# Refining a minibinder against the protease Prp

The target was Prp, a ribosomal processing cysteine protease from Eubacteriales, and the binder was a helical protein of 80 residues. All structures and outcomes here were computed, and none has experimental confirmation.

Target sequence: MIDIIFYTKNDKKYSFECSGHAGYSDYGNDIVCSAVSALVINCINSINELTDSKTKLDSDDENGGYLKFEVESALSSDVSILIESLYLGLNEIKKNYNNYIDLHIEEV

Starting binder: SEERRLIRKLAENNKRNARAFLEAIGKEELFGPAEEIVDRAEEKAEKEDNPVLGVNKGLVDVILEALGDMSFDEIMELLQ

Predicted complex (target, then binder):
Amino acid sequence: MIDIIFYTKNDKKYSFECSGHAGYSDYGNDIVCSAVSALVINCINSINELTDSKTKLDSDDENGGYLKFEVESALSSDVSILIESLYLGLNEIKKNYNNYIDLHIEEV
Amino acid sequence: SEERRLIRKLAENNKRNARAFLEAIGKEELFGPAEEIVDRAEEKAEKEDNPVLGVNKGLVDVILEALGDMSFDEIMELLQ
Repeated sequence: MIDIIFYTKNDKKYSFECSGHAGYSDYGNDIVCSAVSALVINCINSINELTDSKTKLDSDDENGGYLKFEVESALSSDVSILIESLYLGLNEIKKNYNNYIDLHIEEV
Repeated sequence: SEERRLIRKLAENNKRNARAFLEAIGKEELFGPAEEIVDRAEEKAEKEDNPVLGVNKGLVDVILEALGDMSFDEIMELLQ
């Protein structure tokens, strides 16, 4: 099971975290992990390469896989839409692989 | 055009990540079709109200198409 949480402030997504994808023995998770990783990496790289936003990325491969990404600067419209695009893509994957992805939004 | 520059670079990023994904699942024969999907999404997105969402749908479509062509048993064999 891959657990993904998006964090919102004033109804805008500015951060997300992913856990539970790091090589656990459930075979179905490996393919879905690859799909999730492709979308997540694309989003992070797009923000860092294409915008001037200050961001923070925390990861921990030793405890079963963990990643948290957060925008530390003011949330520009370009960054906001890139994060929203990630959410929509992950939701599309979830519709086809519901038993492998747990996708949530949390307002802070 | 900063928006057009963003859209073009995002589409280039999507091609790189689509190829990386297809390579990871052993579907390199899909590189050409995947690049065409991404190119169409970029071209179509120029005509939409939210071009970023349109461009990124190309990468999602590549992933879903590749996964949809494989049975669960075939996917599990590739992972082993």

The binder initially lay with its first and third helices against the target. From helix 1, Leu6, Lys9 and Leu10 gathered around target Leu50, Arg16 formed a salt bridge with target Glu49, and Asn14 and Asn17 hydrogen-bonded to target Asn42. Further along, Phe21 rested on target Ser34 and Ala35. Helix 3 presented a mostly hydrophobic face, running from target Ile81 past Leu39 and Ile93 to Tyr97.

Each mutant was made from, and compared with, the best design so far, called the incumbent. Mutated residues always belong to the binder.

## 1. Leu6 to Arg, Phe21 to Tyr

Leu6 lay against target Leu50, and Phe21 against target Ser34 and Ala35. As a result of these mutations, predicted affinity was lost, and the starting design remained the incumbent. The mutant could not be placed reliably. Both changes brought polar groups to nonpolar contacts, so either could have been responsible.

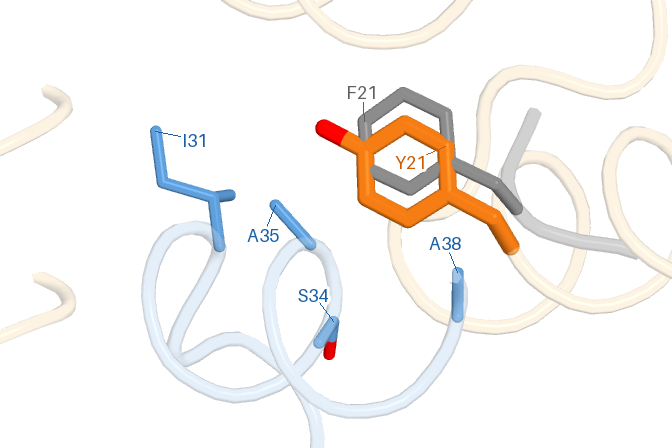
Phe21 to Tyr near target Ile31, Ser34, Ala35 and Ala38, with the old side chain gray, the new one orange and target residues blue. Throughout, dashed lines are the polar contacts of just the one model drawn; only those that persist from model to model count as bonds in the text.

## 2. Leu6 to Val

This mutation shortened the leucine that met target Leu50. According to the structural model, it increased binding, and the mutant became the incumbent. Val6 only grazed Leu50, and binder Val52 lost contact with target Leu82. The contacts did not explain the gain, though they suggested that close packing at position 6 was dispensable.

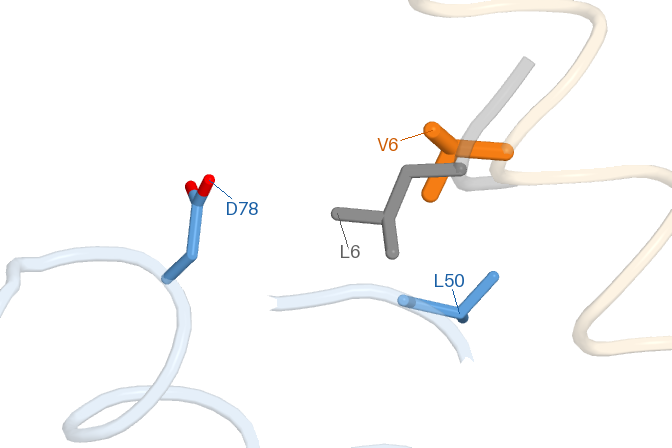
Leu6 to Val beside target Leu50 and Asp78.

## 3. Ile63 to Tyr, Leu67 to Ile

Ile63 sat among target Ala35, Leu39 and Ile93, while Leu67 touched target Ile31 and Tyr97. For this pair, modelled binding worsened sharply, and both were discarded. No dependable pose emerged. A tyrosine may have been too bulky and polar for that hydrophobic hollow, although the altered branching at 67 could also have mattered.

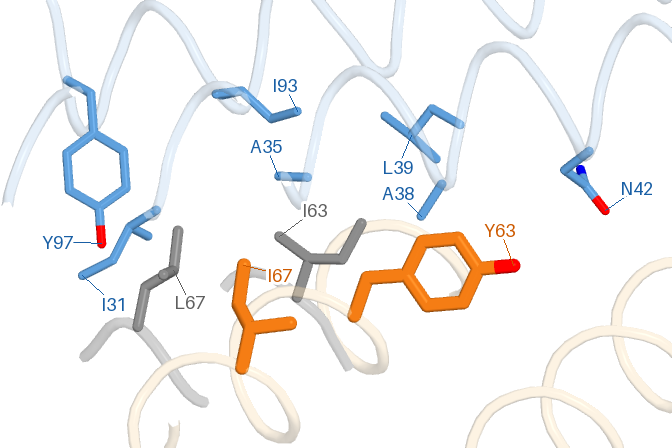
Ile63 to Tyr and Leu67 to Ile among target Ile31, Ala35, Leu39, Ile93 and Tyr97.

## 4. Leu10 to Phe

Leu10 was in contact with target Leu50. Replacing it with phenylalanine greatly weakened predicted binding, so the leucine stayed. The mutant's position on the target became uncertain. Since both residues are hydrophobic, the likely problem was shape: a broad, rigid ring may not fit where leucine did.

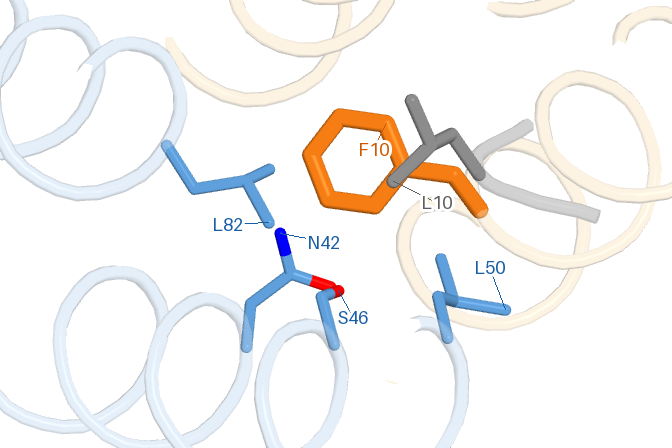
Leu10 to Phe near target Asn42, Ser46, Leu50 and Leu82.

## 5. Arg16 to Lys, Phe21 to Met, Gln80 to Asn

Arg16 paired with target Glu49, Phe21 covered target Ser34 and Ala35, and Gln80 had no lasting partner. The computed call was that binding was down, and the incumbent stood. Met21 kept the old contacts and also reached target Ala38, but Lys16 held no stable contact. Losing the salt bridge was a plausible cost, as lysine keeps arginine's charge but lacks its reach and its broad hydrogen-bonding head.

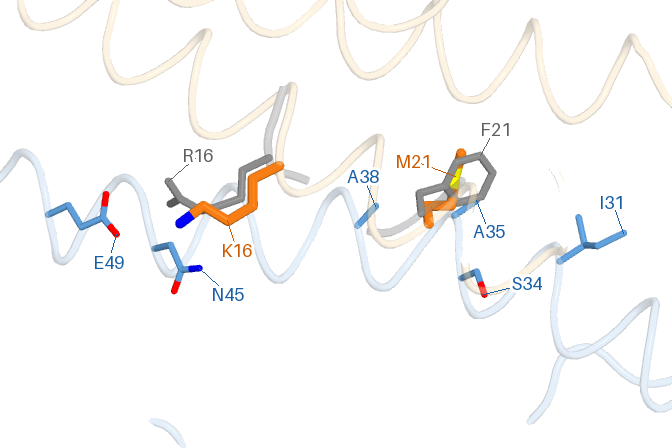
Phe21 to Met and Arg16 to Lys, with target Ser34, Ala35, Ala38 and Glu49.

## 6. Asn56 to Ser, Leu67 to Gln, Leu78 to Phe

Asn56 hydrogen-bonded to target Ser85, Leu67 lay on target Ile31 and Tyr97, and Leu78 met target Asn29 and Ile31. With these mutations, much predicted affinity was lost, and none was kept. The model found no convincing arrangement. Serine may have been too short for the hydrogen bond, or glutamine too polar for its neighbors, but the effects could not be separated.

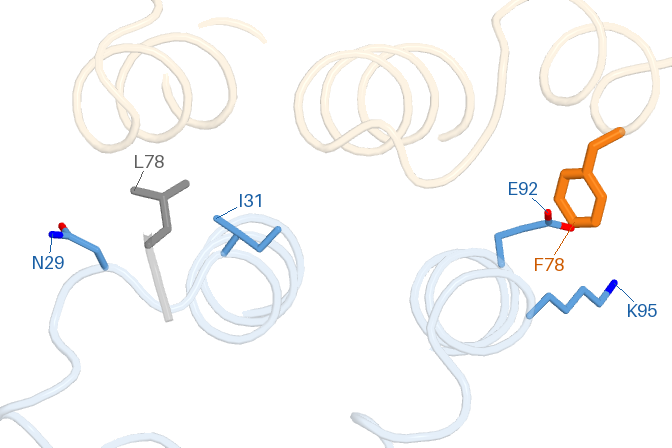
Leu78 to Phe, overlaid on the incumbent's pose, near target Asn29 and Ile31.

## 7. Asn13 to Thr, Ile25 to Tyr, Gln80 to His

Asn13 hydrogen-bonded to target Glu49, Ile25 touched target Ile31, and Gln80 made no regular contact. According to the model, these mutations decreased binding severely, and they were dropped. The docking was unreliable, leaving the cause open. Crowding of Ile31 by the larger tyrosine was one possibility.

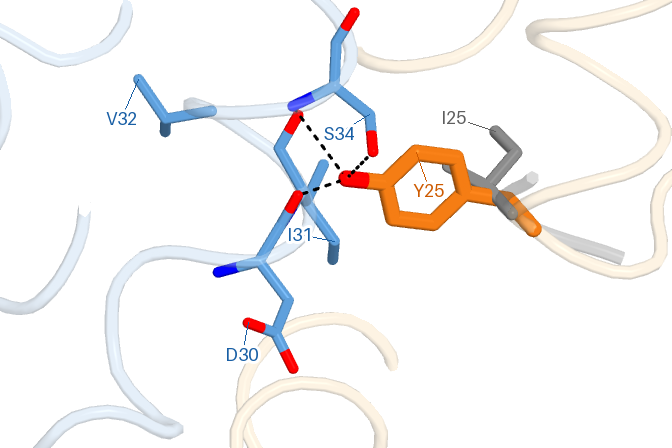
Ile25 to Tyr beside target Asp30, Ile31, Val32 and Ser34.

## 8. Phe21 to Tyr, Ala24 to Leu

Phe21 rested on target Ser34 and Ala35, and Ala24 brushed target Asn29 and Ser34. Here predicted binding worsened greatly, leaving the incumbent in place. As in mutant 1, a design carrying Tyr21 had no trustworthy pose. This hinted that the hydroxyl was poorly accommodated, although tyrosine was never tested alone and Leu24 added bulk of its own.

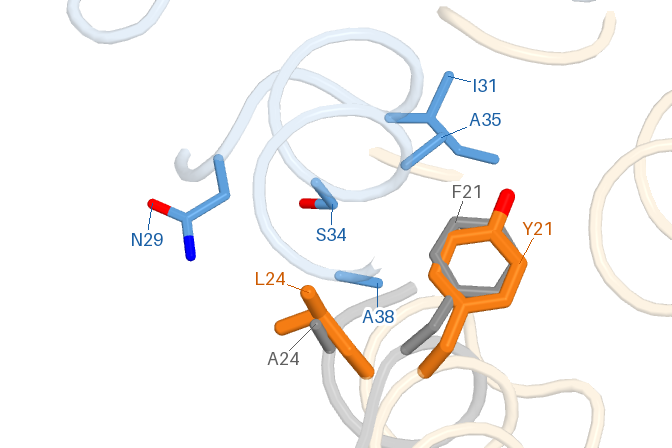
Phe21 to Tyr and Ala24 to Leu near target Asn29, Ile31, Ser34, Ala35 and Ala38.

## 9. Val60 to His, Leu64 to Phe

Val60 lay over target Gly89 and Glu92, and Leu64 against target Ile93. The mutations weakened modelled binding by a wide margin and were rejected. The mutant could not be docked with confidence. Glycine lets a neighboring helix come very close, and rings on successive turns may have prevented that approach.

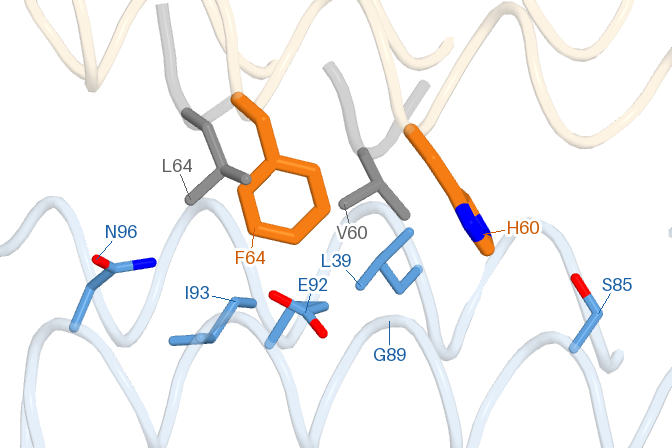
Val60 to His and Leu64 to Phe facing target Gly89, Glu92, Ile93 and Asn96.

## 10. Leu10 to Asn

This mutation put a polar side chain in place of the leucine touching target Leu50. The prediction was that binding was far down, so Leu10 was retained. Asn10 hydrogen-bonded to target Ser46, and binder Val6 settled onto Leu50. However, binder Asn13 lost its bond to target Glu49, and binder Leu53 left target Ser85 and Leu88. Together with mutant 4, this suggested that position 10 needed both hydrophobicity and the right shape.

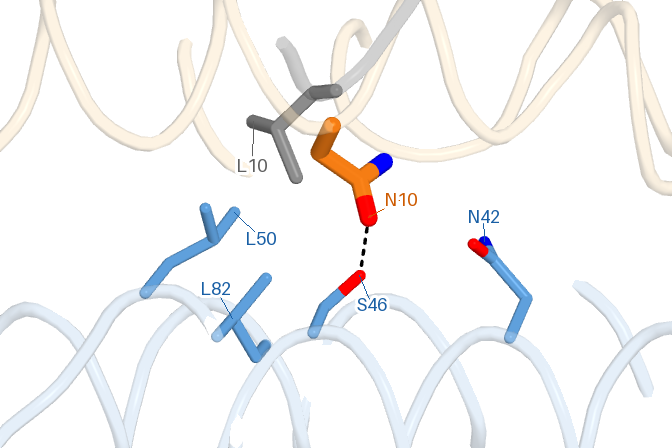
Leu10 to Asn among target Asn42, Ser46, Leu50 and Leu82.

## 11. Arg16 to Gln, Val60 to Ile

Arg16 supplied the salt bridge to target Glu49, and Val60 contacted target Gly89 and Glu92. As a result of the pair, computed affinity fell, and neither was adopted. Ile60 preserved valine's contacts, while Gln16 found no steady partner. Binder Leu64 gained target Glu92, and binder Ile75 lost target Ile31. As in mutant 5, the missing salt bridge was a likely contributor, though not an isolated one.

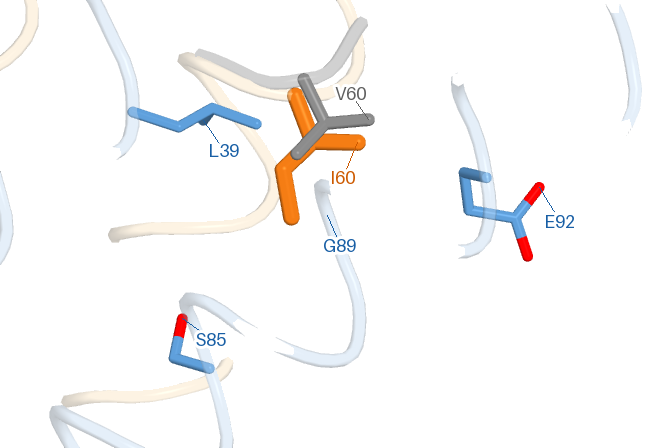
Val60 to Ile near target Leu39, Ser85, Gly89 and Glu92.

## 12. Asn50 to Glu, Leu78 to Trp

Asn50, in a loop, touched target Ile81, while Leu78, in helix 4, touched target Asn29 and Ile31. According to the model, these mutations increased binding, and both entered the incumbent. Glu50 scarcely reached Ile81, and Trp78 leaned on Ile31. Binder Ile75 and Leu79 lost their packing with target Ile31 and Tyr100, respectively. The large indole may have covered Ile31 better, but the contacts offered no clear explanation, and neither mutation could be credited alone.

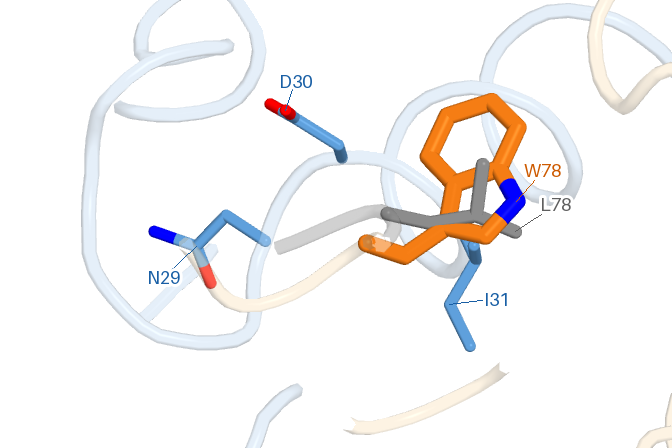
Leu78 to Trp beside target Asn29, Asp30 and Ile31.

## 13. Leu10 to Ile, Ile63 to Met, Gln80 to Ser

Leu10 met target Leu50, Ile63 nestled among target Ala35, Leu39 and Ile93, and Gln80 had no persistent contact. For this combination, predicted binding worsened markedly, and it was set aside. Ile10 still touched Leu50, Met63 exchanged Ile93 for target Ala38, and Ser80 stayed unengaged. Even conservative hydrophobic swaps seemed able to disturb the fit, whether at 10, at 63 or at both.

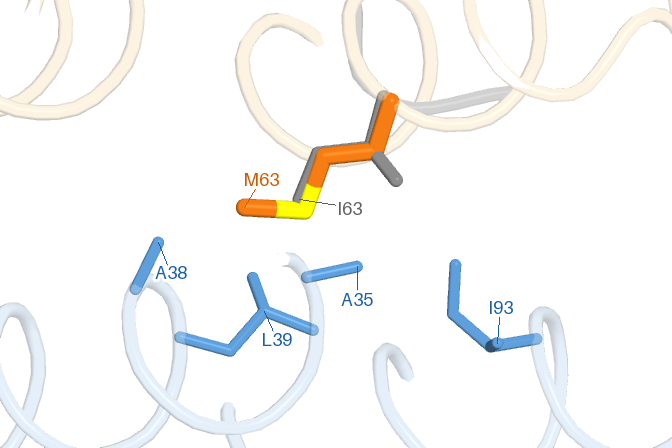
Ile63 to Met among target Ala35, Ala38, Leu39 and Ile93.

## 14. Lys9 to Arg, Leu79 to Asn

Lys9 lay along target Leu50, and Leu79 only skimmed target Tyr100. These mutations strengthened predicted binding and were carried forward. Arg9 kept the Leu50 contact, while Asn79 made no consistent one. The contacts did not account for the gain, although replacing a little-used leucine with a polar residue may have suited the edge of the interface.

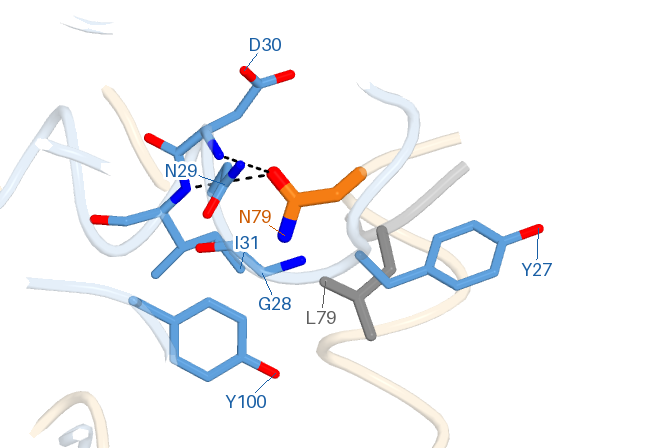
Leu79 to Asn near target Tyr27, Asn29, Ile31 and Tyr100.

## 15. Leu64 to Asp, Ile75 to Lys, Gln80 to Lys

Leu64 pressed on target Ile93, while Ile75 and Gln80 had no stable target contact. The computed call was that binding was steeply down, and the incumbent stayed. Asp64 made only glancing contact with target Ile93 and Asn96, and neither lysine engaged. Aspartate probably covered Ile93 poorly and may have been repelled by target Glu92, though Lys75 could also have disturbed the binder's own packing.

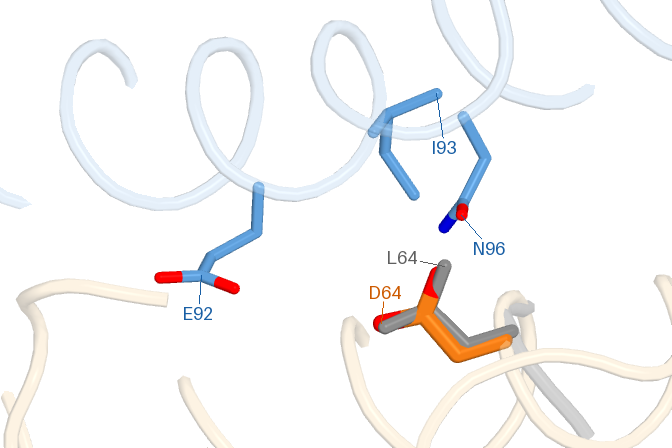
Leu64 to Asp facing target Glu92, Ile93 and Asn96.

## 16. Asn13 to Ile, Lys27 to Leu

Asn13 hydrogen-bonded to target Glu49, and Lys27 sat in a loop without a regular target partner. Following these mutations, a great deal of predicted affinity was lost, and the mutant was discarded. Ile13 packed against target Glu49 and Leu50, while Leu27 remained unengaged. Binder Leu10 lost target Leu82, and binder Asn17 lost its hydrogen bond to target Asn42. Helix 1 may have shifted, but either mutation could have caused that.

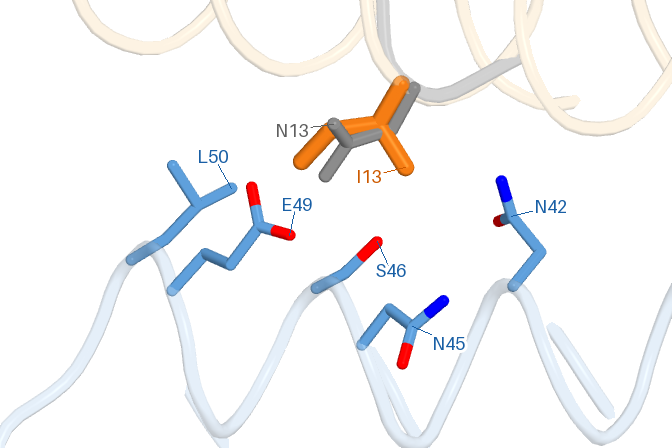
Asn13 to Ile near target Asn42, Asn45, Ser46, Glu49 and Leu50.

## 17. Val60 to Gln

In the incumbent, Val60 rested against target Glu92. According to the model, glutamine decreased binding, so valine was kept. Gln60 hydrogen-bonded to the backbone of target Ser85 and touched target Gly89, but binder Ile63 lost target Ile93. The longer side chain probably cost more in nearby packing than its bond returned. A preference for a compact residue would also fit the mutants carrying histidine or isoleucine here.

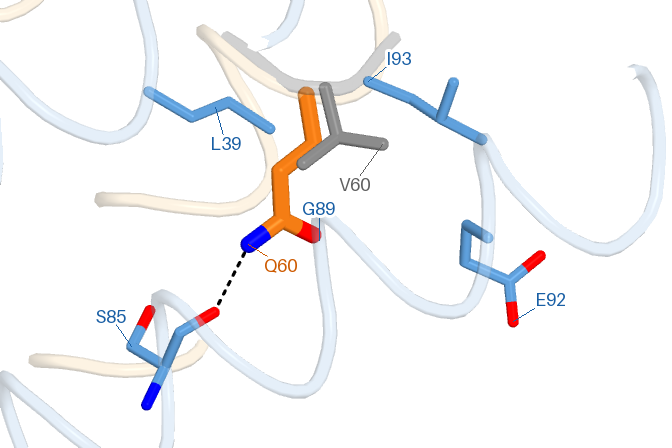
Val60 to Gln near target Ser85, Gly89, Glu92 and Ile93.

## 18. Arg4 to Glu, Asn13 to Ile, Glu35 to Val

Arg4 and Glu35 had no lasting target contacts, and Asn13 hydrogen-bonded to target Glu49. For this trio, predicted binding improved, and the mutant became the incumbent. Ile13 spread across target Asn45, Ser46, Glu49 and Leu50, while Glu4 and Val35 stayed unengaged. Binder Arg9 gained a hydrogen bond to the backbone of target Glu49, binder Asn14 now bonded to target Asn42 through backbone, and binder Leu10 lost target Leu82.

The broader packing may have helped, but Ile13 had also appeared in mutant 16. The opposite outcomes pointed to its companions: Leu27 may have hurt there, or Glu4 and Val35 may have helped here indirectly.

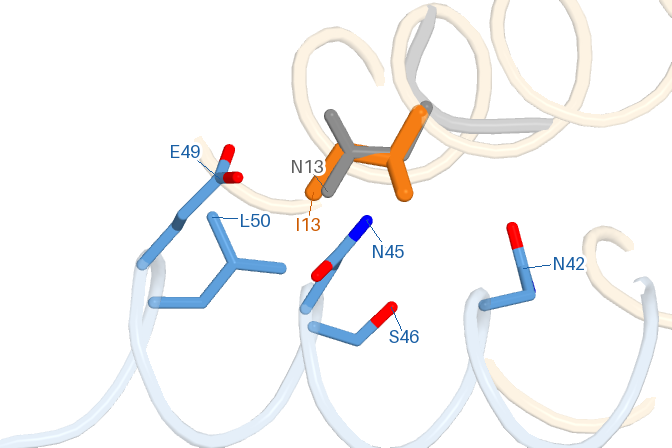
Asn13 to Ile with target Asn42, Asn45, Ser46, Glu49 and Leu50.

## The resulting design

Mutant 18 was the best design overall, with a confidently modelled interface and far better predicted binding than the start. It carried Arg4 to Glu, Leu6 to Val, Lys9 to Arg, Asn13 to Ile, Glu35 to Val, Asn50 to Glu, Leu78 to Trp and Leu79 to Asn. In this complex, Trp78 contacted target Asp30, Ile31, Val32 and Tyr100, and Asn79 hydrogen-bonded to target Tyr100, contacts fuller than when those residues were introduced.

Final binder: SEEERVIRRLAEINKRNARAFLEAIGKEELFGPAVEIVDRAEEKAEKEDEPVLGVNKGLVDVILEALGDMSFDEIMEWNQ

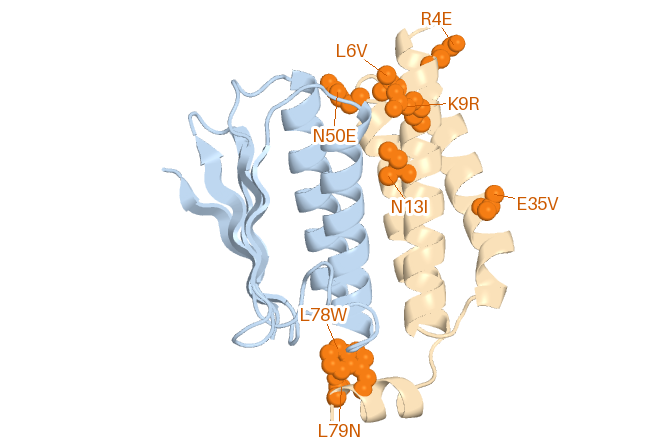
The whole final complex, with the target pale blue, the binder pale orange and side chains that differ from the start as orange spheres.

## What this target wants from a binder

The predictions favored a closely fitted hydrophobic center. The firmest evidence, from single mutations, supported binder Leu10 against target Leu50 and a compact Val60 over target Gly89 and Glu92. Combined mutations suggested keeping Phe21 over target Ser34 and Ala35, Ile63 among target Ala35, Leu39 and Ile93, Leu64 on target Ile93, and Leu67 between target Ile31 and Tyr97.

Around that center, the favored designs kept arginine at 16 for target Glu49, and asparagines at 17 and 56 for target Asn42 and Ser85. Gains came mostly around the margins, with valine at 6 and, in combinations, arginine at 9, isoleucine at 13, tryptophan at 78 and asparagine at 79.

The predictions argued against adding bulky rings or charges to the center, and against trading hydrophobic packing for a hydrogen bond. At both positions 10 and 60, a polar replacement made a new bond and still lowered predicted binding.